A protein surface that mixes greasy and polar groups poses a double problem: a binder must cover the hydrocarbon while replacing the hydrogen bonds that polar groups lose when water is displaced. The site here, on an ArsR family transcriptional regulator from Sulfolobaceae, is such a mixture, spread over helices, loops and strands. The binder is a nanobody, numbered sequentially along its chain rather than by an antibody convention. All structures and binding changes below are computed predictions, not experimental observations.

Target sequence: MTAKELLNPSILKILYILFKEGEINISKLAKETKLNYSTLLKYIEILEQKKLIEVIRGDRSKIIRLNYANPKVIILKNLFEELEDI

Starting nanobody, the first lead: QVQLQESGGGLVQPGGSLRLSCAASGSIFRILEMGWYRQTPGNQRELVATINDFGAKDYADSLKGRFTISRENAENTVYLQMNSLKPEDTAIYYCKYIIEGASGDIVEYWGQGTQVTVSS

Co-folded model of the target and the binder:
């Protein structure tokens, strides 16, 4: 996956929502992104493979969150924080 | 396990209409999304339409206005109304369900496909 592919609006929307929400289940993420589940699940798989997100088992569903152990995610967090100040 | 049964395909003249249906049966906990895809020989399956658990619909851009997806919640059934059919709509149409199990696992199920043929 290239940097251009990572900058697609749907992926950026997923990442920004995770930045704002912290942790979110798949159903709420689908509602907030307005992506169909097929598309959302494909992006989640890609983002997990690239270590940008974590998918963990919650009590009743899988929980999705940013992977802050990845330095690239720290850079994304700082970018999103700067954009909220403009 | 979940089984999908498509029906409603067949031969139709250009400009005609067909209504496809796909019923799900078996052990169903929660349906997240239902959809229709189509495939012509030598090509990948392409999206036609989806409808999800909160009613949001998504259509392939080339099909807007001619095809309508709908669902019957009480019978775990999805429909595709196809109007103004053209020869290029000839394909095998597959339904797809995305189902979440009680444990939170998400599984995709495909129907067997139904042939739609549009020819004069």
């Amino acid at each position: 996956m290239t940097a251009k592919e990572l900058l697609n609006p749907s992926i950026l929307k997923i990442l920004y929502i995770l930045f704002k929400e912290g942790e979110i289940n798949i159903s709420k993420l689908a509602k907030e992104t307005k992506l169909n589940y097929s598309t959302l699940l494909k992006y989640i798989e890609i983002l997990e493979q690239k270590k940008l997100i974590e998918v963990i088992r919650g009590d009743r569903s899988k929980i999705i969150r940013l992977n802050y152990a990845n330095p690239k995610v720290i850079i994304l967090k700082n970018l999103f924080e700067e954009l909220e100040d403009i | 396990q979940v089984q999908l049964q498509e029906s409603g395909g067949g031969l139709v003249q250009p400009g005609g209409s067909l209504r496809l249906s796909c019923a799900a049966s078996g052990s169903i906990f929660r349906i997240l999304e239902m959809g229709w895809y189509r495939q012509t020989p030598g090509n990948q399956r392409e999206l036609v339409a989806t409808i999800n658990d909160f009613g949001a619909k998504d259509y392939a851009d080339s099909l807007k206005g001619r095809f309508t997806i709908s669902r019957e919640n009480a019978e775990n059934t999805v429909y595709l109304q196809m109007n103004s059919l053209k020869p290029e709509d000839t394909a095998i149409y597959y339904c797809k369900y995305i189902i979440e199990g009680a444990s939170g696992d998400i599984v995709e199920y495909w129907g067997q496909g139904t042939q739609v043929t549009v020819s004069s």

## Mutant 1: L32K

L32K replaces a CDR1 leucine that rests against the target's Tyr37. Predicted binding deteriorates. The model finds no reliable pose, so the reason is uncertain, though a charged chain may cover the ring less well.

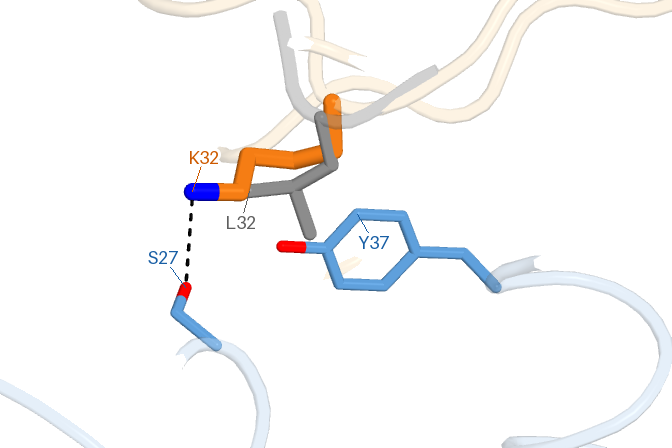
L32K near target Ser27 and Tyr37, with the old side chain gray, the new one orange and target residues blue. The close-ups each come from a single predicted structure, whose polar contacts are dashed; a bond that most other predictions lack is treated as absent in the text.

## Mutant 2: E33W

Glu33 in CDR1 lies against target Asn36 and Tyr37, and hydrogen-bonds to the backbone of Tyr37 and Ser38 and to the Ser38 side chain. E33W is predicted to disfavor complex formation strongly. No trustworthy pose emerges; a bulky indole presumably cannot replace a carboxylate as the acceptor of these bonds.

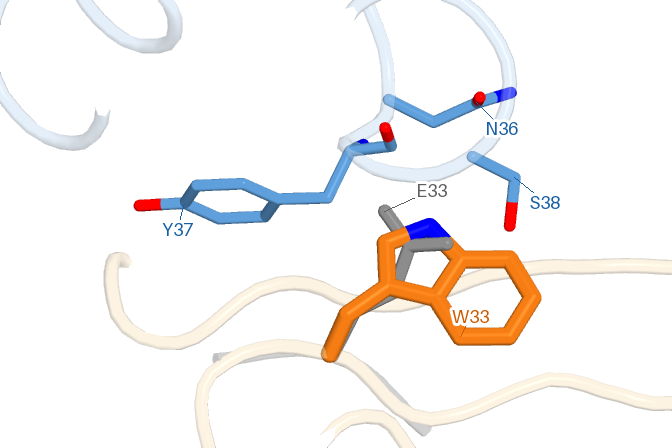
E33W overlaid on the earlier pose, with target Asn36, Tyr37 and Ser38.

## Mutant 3: F54A

F54A removes a CDR2 ring that covers Ala30 and Lys31 on a target helix. The variant shows greatly reduced binding in the model. Its placement is uncertain, but a methyl group probably leaves that hydrocarbon surface uncovered.

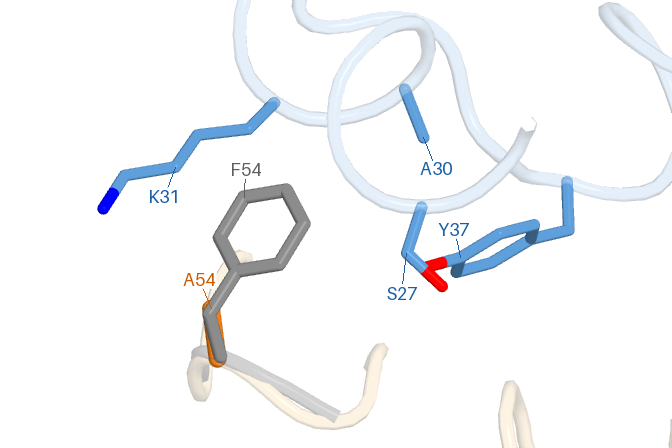
F54A overlaid on the earlier pose, with target Ala30, Lys31 and Tyr37.

## Mutant 4: N52T

Asn52 in CDR2 touches the target's Tyr37. Given N52T, the model expects improved binding. Threonine meets both Asn36 and Tyr37, and the binder's Phe54 now reaches Tyr37 too, suggesting that the compact, branched side chain lets the loop fit more closely. This becomes the current lead.

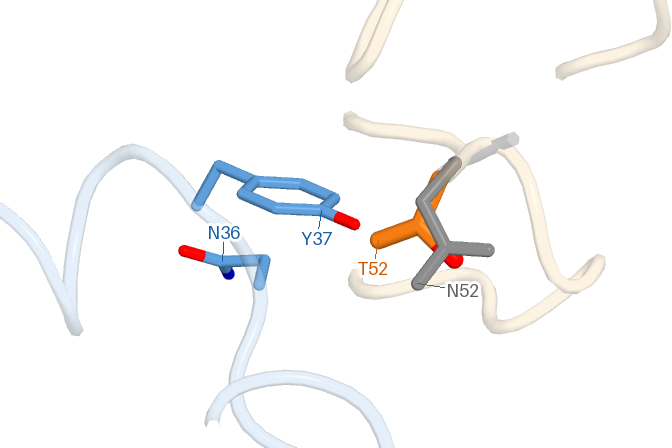
N52T beside target Asn36 and Tyr37.

## Mutant 5: T52N, D58N, E100M

Thr52 contacts target Asn36 and Tyr37, Asp58 in CDR2 hydrogen-bonds to Asn36, and Glu100 in CDR3 grazes Arg60 and Ser61. All told, the T52N, D58N, E100M variant is predicted to bind far more weakly.

The gains of mutant 4 vanish, Asn58 loses the hydrogen bond, and Met100 only skims the target. New contacts from binder Ala102 to the Arg60 backbone and from Ile106 to Lys62 apparently cannot compensate. A loosened grip around Asn36 is plausible, but no replacement is isolated.

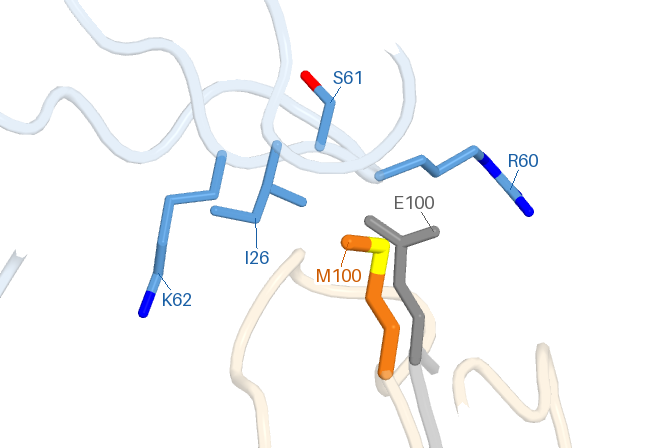
E100M with target Ile26, Arg60, Ser61 and Lys62.

## Mutant 6: I106Y

Ile106 in CDR3 sits against the target's helical Ile26 and Leu41. Where I106Y is made, predicted affinity slips. Tyrosine keeps both partners, so the contacts do not explain the loss.

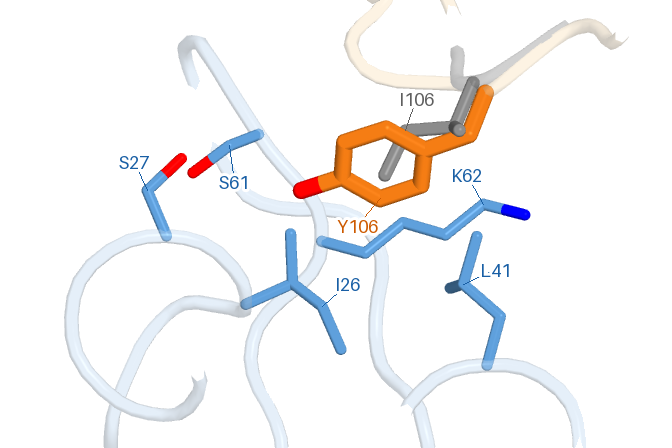
I106Y with target Ile26, Leu41 and neighbors.

## Mutant 7: L32H, G104T, D105E

Leu32 contacts target Tyr37; in CDR3, Gly104 brushes Arg57 and the stretch from Arg60 to Lys62, while Asp105 forms a salt bridge with Arg57. Modelled binding after L32H, G104T and D105E deteriorates sharply, with no dependable pose. Losing glycine's flexibility or lengthening the acid could disturb CDR3, but neither can be separated from the histidine's effect.

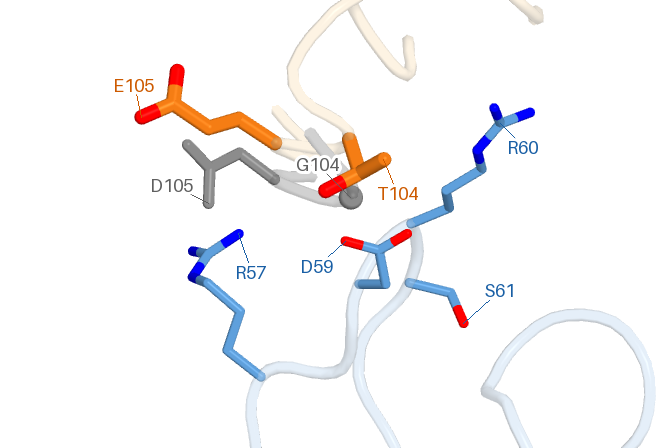
G104T and D105E overlaid on the earlier pose, with target Arg57, Arg60 and Ser61.

## Mutant 8: I106L

I106L moves the branch point of the side chain that meets target Ile26 and Leu41. It likely disfavors complex formation. Leucine retains only Leu41, the binder's Ile98 loses Leu41, and the binder's own framework Tyr37 loses its hydrogen bond to target Ser38. Shape evidently matters even between isomers.

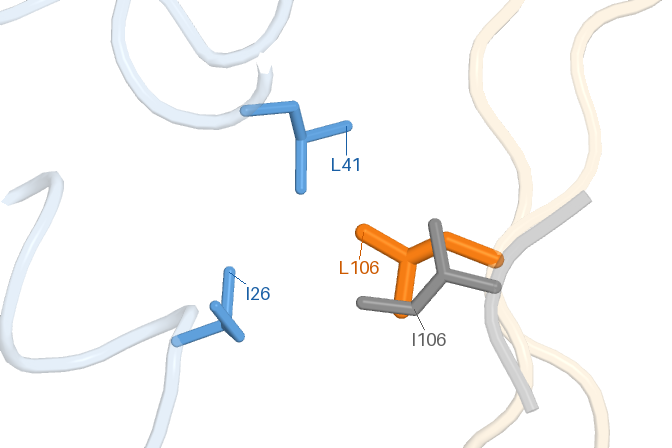
I106L with target Ile26 and Leu41.

## Mutant 9: I106P

I106P puts proline at the same contact with target Ile26 and Leu41. The variant shows much weaker computed binding. Proline touches Leu41 but misses Ile26, and its constrained backbone may also distort CDR3.

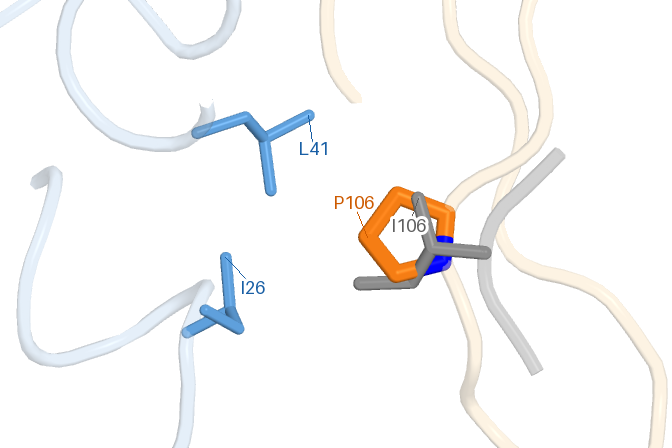
I106P with target Ile26 and Leu41.

## Mutant 10: E33Q, F54W, E100W

Glu33 bonds to target Tyr37 and Ser38, Phe54 covers Ala30, Lys31 and Tyr37, and Glu100 lies lightly against Arg60 and Ser61. Given E33Q, F54W and E100W, the model expects greatly diminished binding and cannot settle on a pose. The lost carboxylate at position 33 is one suspect, crowding by the tryptophans another.

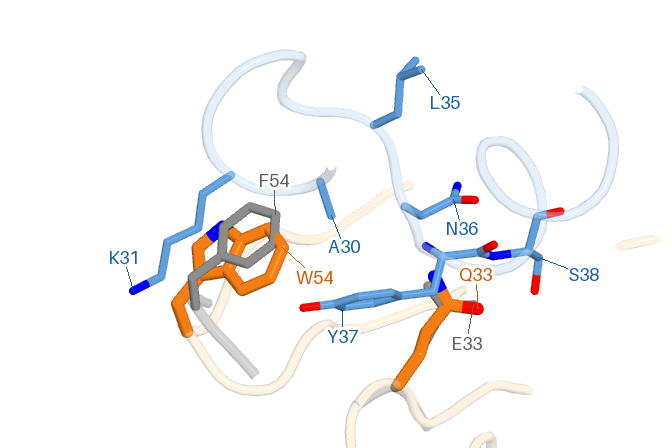
F54W and E33Q overlaid on the earlier pose, with target Ala30, Lys31, Tyr37 and Ser38.

## Mutant 11: A56L

A56L enlarges a CDR2 alanine that has no steady contact with the target. All told, the variant is predicted to bind more strongly. Leucine reaches Lys34 and Leu35 in a target loop, probably burying extra hydrocarbon at the edge of the interface. The current lead now carries N52T and A56L.

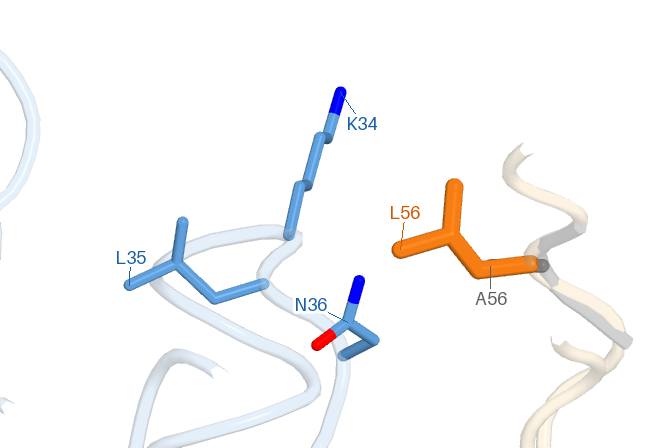
A56L with target Lys34, Leu35 and Asn36.

## Mutant 12: E33F, D53E, D58K

Three binder acids make hydrogen bonds here: Glu33 to target Tyr37 and Ser38, Asp53 to Tyr37, and Asp58 to Asn36. Where E33F, D53E and D58K are made, predicted affinity falls steeply. No credible pose remains, perhaps because much of the polar network is disturbed at once.

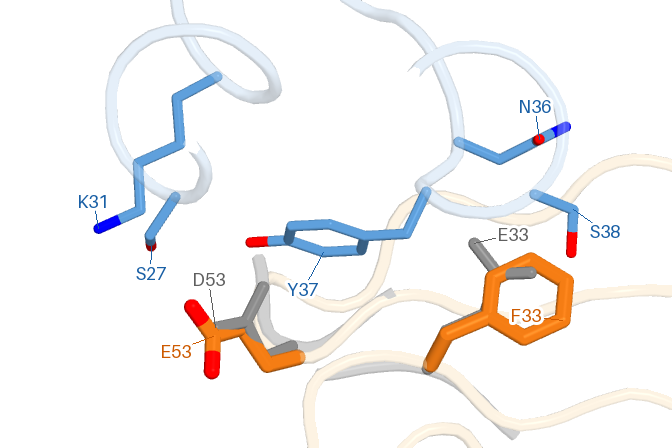
E33F and D53E overlaid on the earlier pose, with target Asn36, Tyr37 and Ser38.

## Mutant 13: K57I

The binder's Lys57, in CDR2, makes no lasting target contact. Predicted binding after K57I remains comparable. Isoleucine makes none either, and added hydrocarbon presumably earns nothing without a partner. The current lead stands.

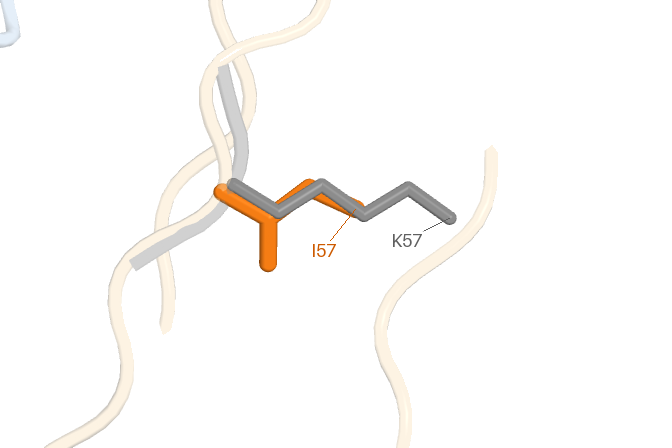
K57I, with no target residue close enough to draw.

## Mutant 14: R30K, E33L, L56T

Arg30 in CDR1 hydrogen-bonds to target Ser27, Glu33 to Tyr37 and Ser38, and Leu56 covers Lys34 and Leu35. Together, R30K, E33L and L56T likely disfavor complex formation severely. The pose is unresolved and blame cannot be assigned, though leucine's side chain cannot make glutamate's hydrogen bonds.

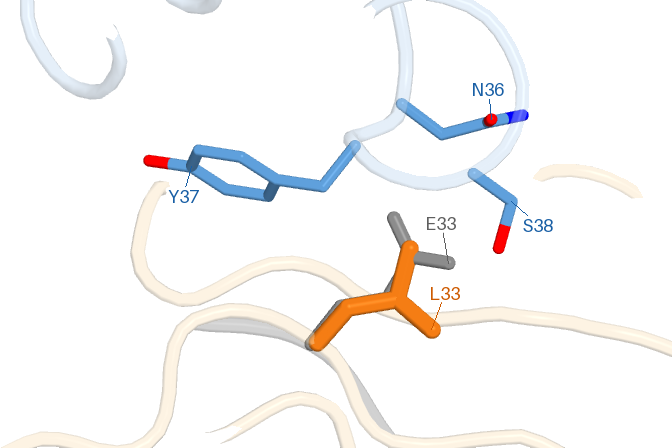
E33L overlaid on the earlier pose, with target Asn36, Tyr37 and Ser38.

## Mutant 15: R30S

R30S shortens the arginine that bonds to target Ser27. The variant shows essentially unchanged binding in the model. Serine has no stable contact, so that bond seems to contribute little. The current lead keeps arginine.

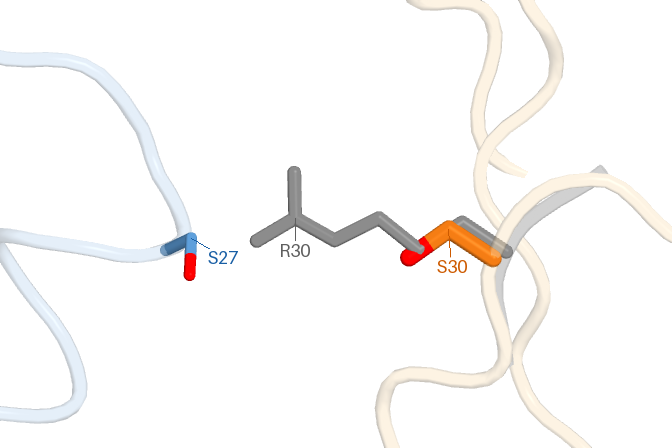
R30S near target Ser27.

## Mutant 16: F29S, L32K, I106Y

Phe29 in CDR1 has no steady target contact, Leu32 touches target Tyr37, and Ile106 meets Ile26 and Leu41. Given F29S, L32K and I106Y, the model expects improved binding, and this becomes the current lead.

Lys32 hydrogen-bonds to Ser27 while lying against Tyr37, and Tyr106 adds Tyr37 to its partners. The binder's Arg30 switches from Ser27 to the Arg60 backbone, and Asp105 gains a salt bridge to Lys62. Ser29 makes no steady contact. L32K and I106Y each lowered predicted binding alone in earlier leads, so their effects seem to depend on context, possibly a rearranged CDR1. No single replacement can take the credit.

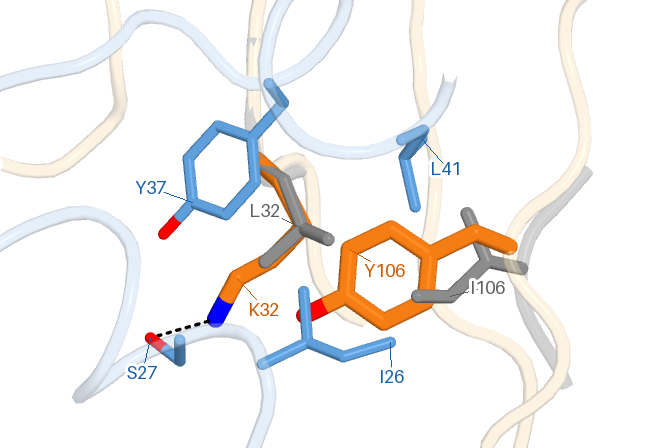
I106Y and L32K with target Ile26, Ser27, Tyr37 and Leu41.

## Mutant 17: D53E

Asp53 in CDR2 both touches and hydrogen-bonds to target Tyr37. All told, the D53E variant is predicted to bind more weakly. Glutamate preserves both interactions, leaving the loss unexplained by contacts; a longer chain may cost more to hold in place.

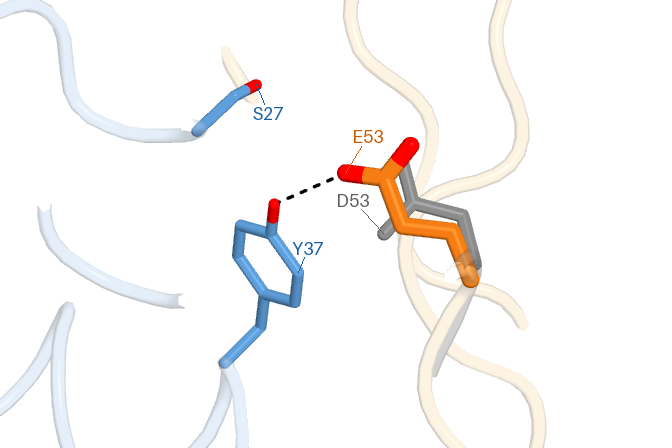
D53E with target Ser27 and Tyr37.

## Mutant 18: Y106N

Tyr106 spans target Ile26, Tyr37 and Leu41. Where Y106N is made, predicted affinity drops sharply. The model offers no secure pose, and a small polar amide probably cannot cover this hydrophobic patch.

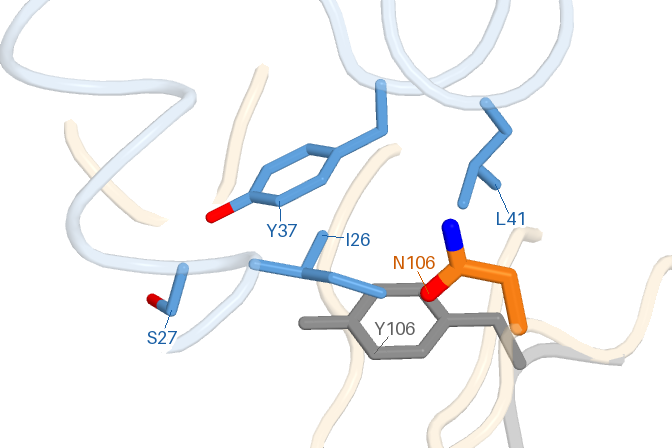
Y106N overlaid on the earlier pose, with target Ile26, Tyr37 and Leu41.

## What the site asks of a binder

The best design overall is mutant 16, which carries F29S, L32K, N52T, A56L and I106Y. Its interface is confidently modelled, and its predicted binding is far better than that of the start.

Final sequence: QVQLQESGGGLVQPGGSLRLSCAASGSISRIKEMGWYRQTPGNQRELVATITDFGLKDYADSLKGRFTISRENAENTVYLQMNSLKPEDTAIYYCKYIIEGASGDYVEYWGQGTQVTVSS

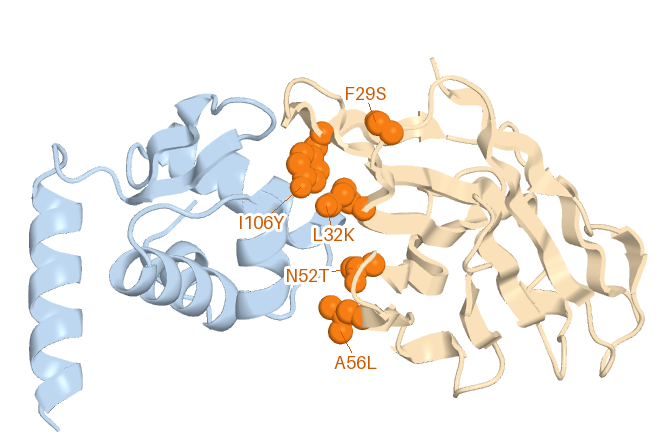
The final complex, with the target pale blue, the binder pale orange and side chains that differ from the start as orange spheres.

The predictions favor a binder that surrounds the target's Tyr37 and satisfies its polar neighbors, Asn36 and Ser38. Glu33 is central to this network, and every mutant replacing it fares far worse, although only tryptophan is tested alone. Threonine is preferred to asparagine at binder position 52, and aspartate to glutamate at 53. Asp58 and CDR3's Lys96 supply further hydrogen bonds, while Asp105 pairs with target Arg57 and Lys62.

Around this center, the model favors well-fitted hydrophobic cover: Phe54 over target Ala30 and Lys31, Leu56 against Lys34 and Leu35, and Ile98 against Tyr37 and Leu41. Binder position 106 needs a side chain that reaches both Ile26 and Leu41. Isoleucine serves, while tyrosine is favored only in the combination that includes Ser29 and Lys32. Binder positions 30 and 57 tolerate the single replacements tried.

The predictions argue against removing the carboxylate at 33, trimming the ring at 54, placing leucine, proline or asparagine at 106, and assuming that a chemically conservative replacement will be harmless.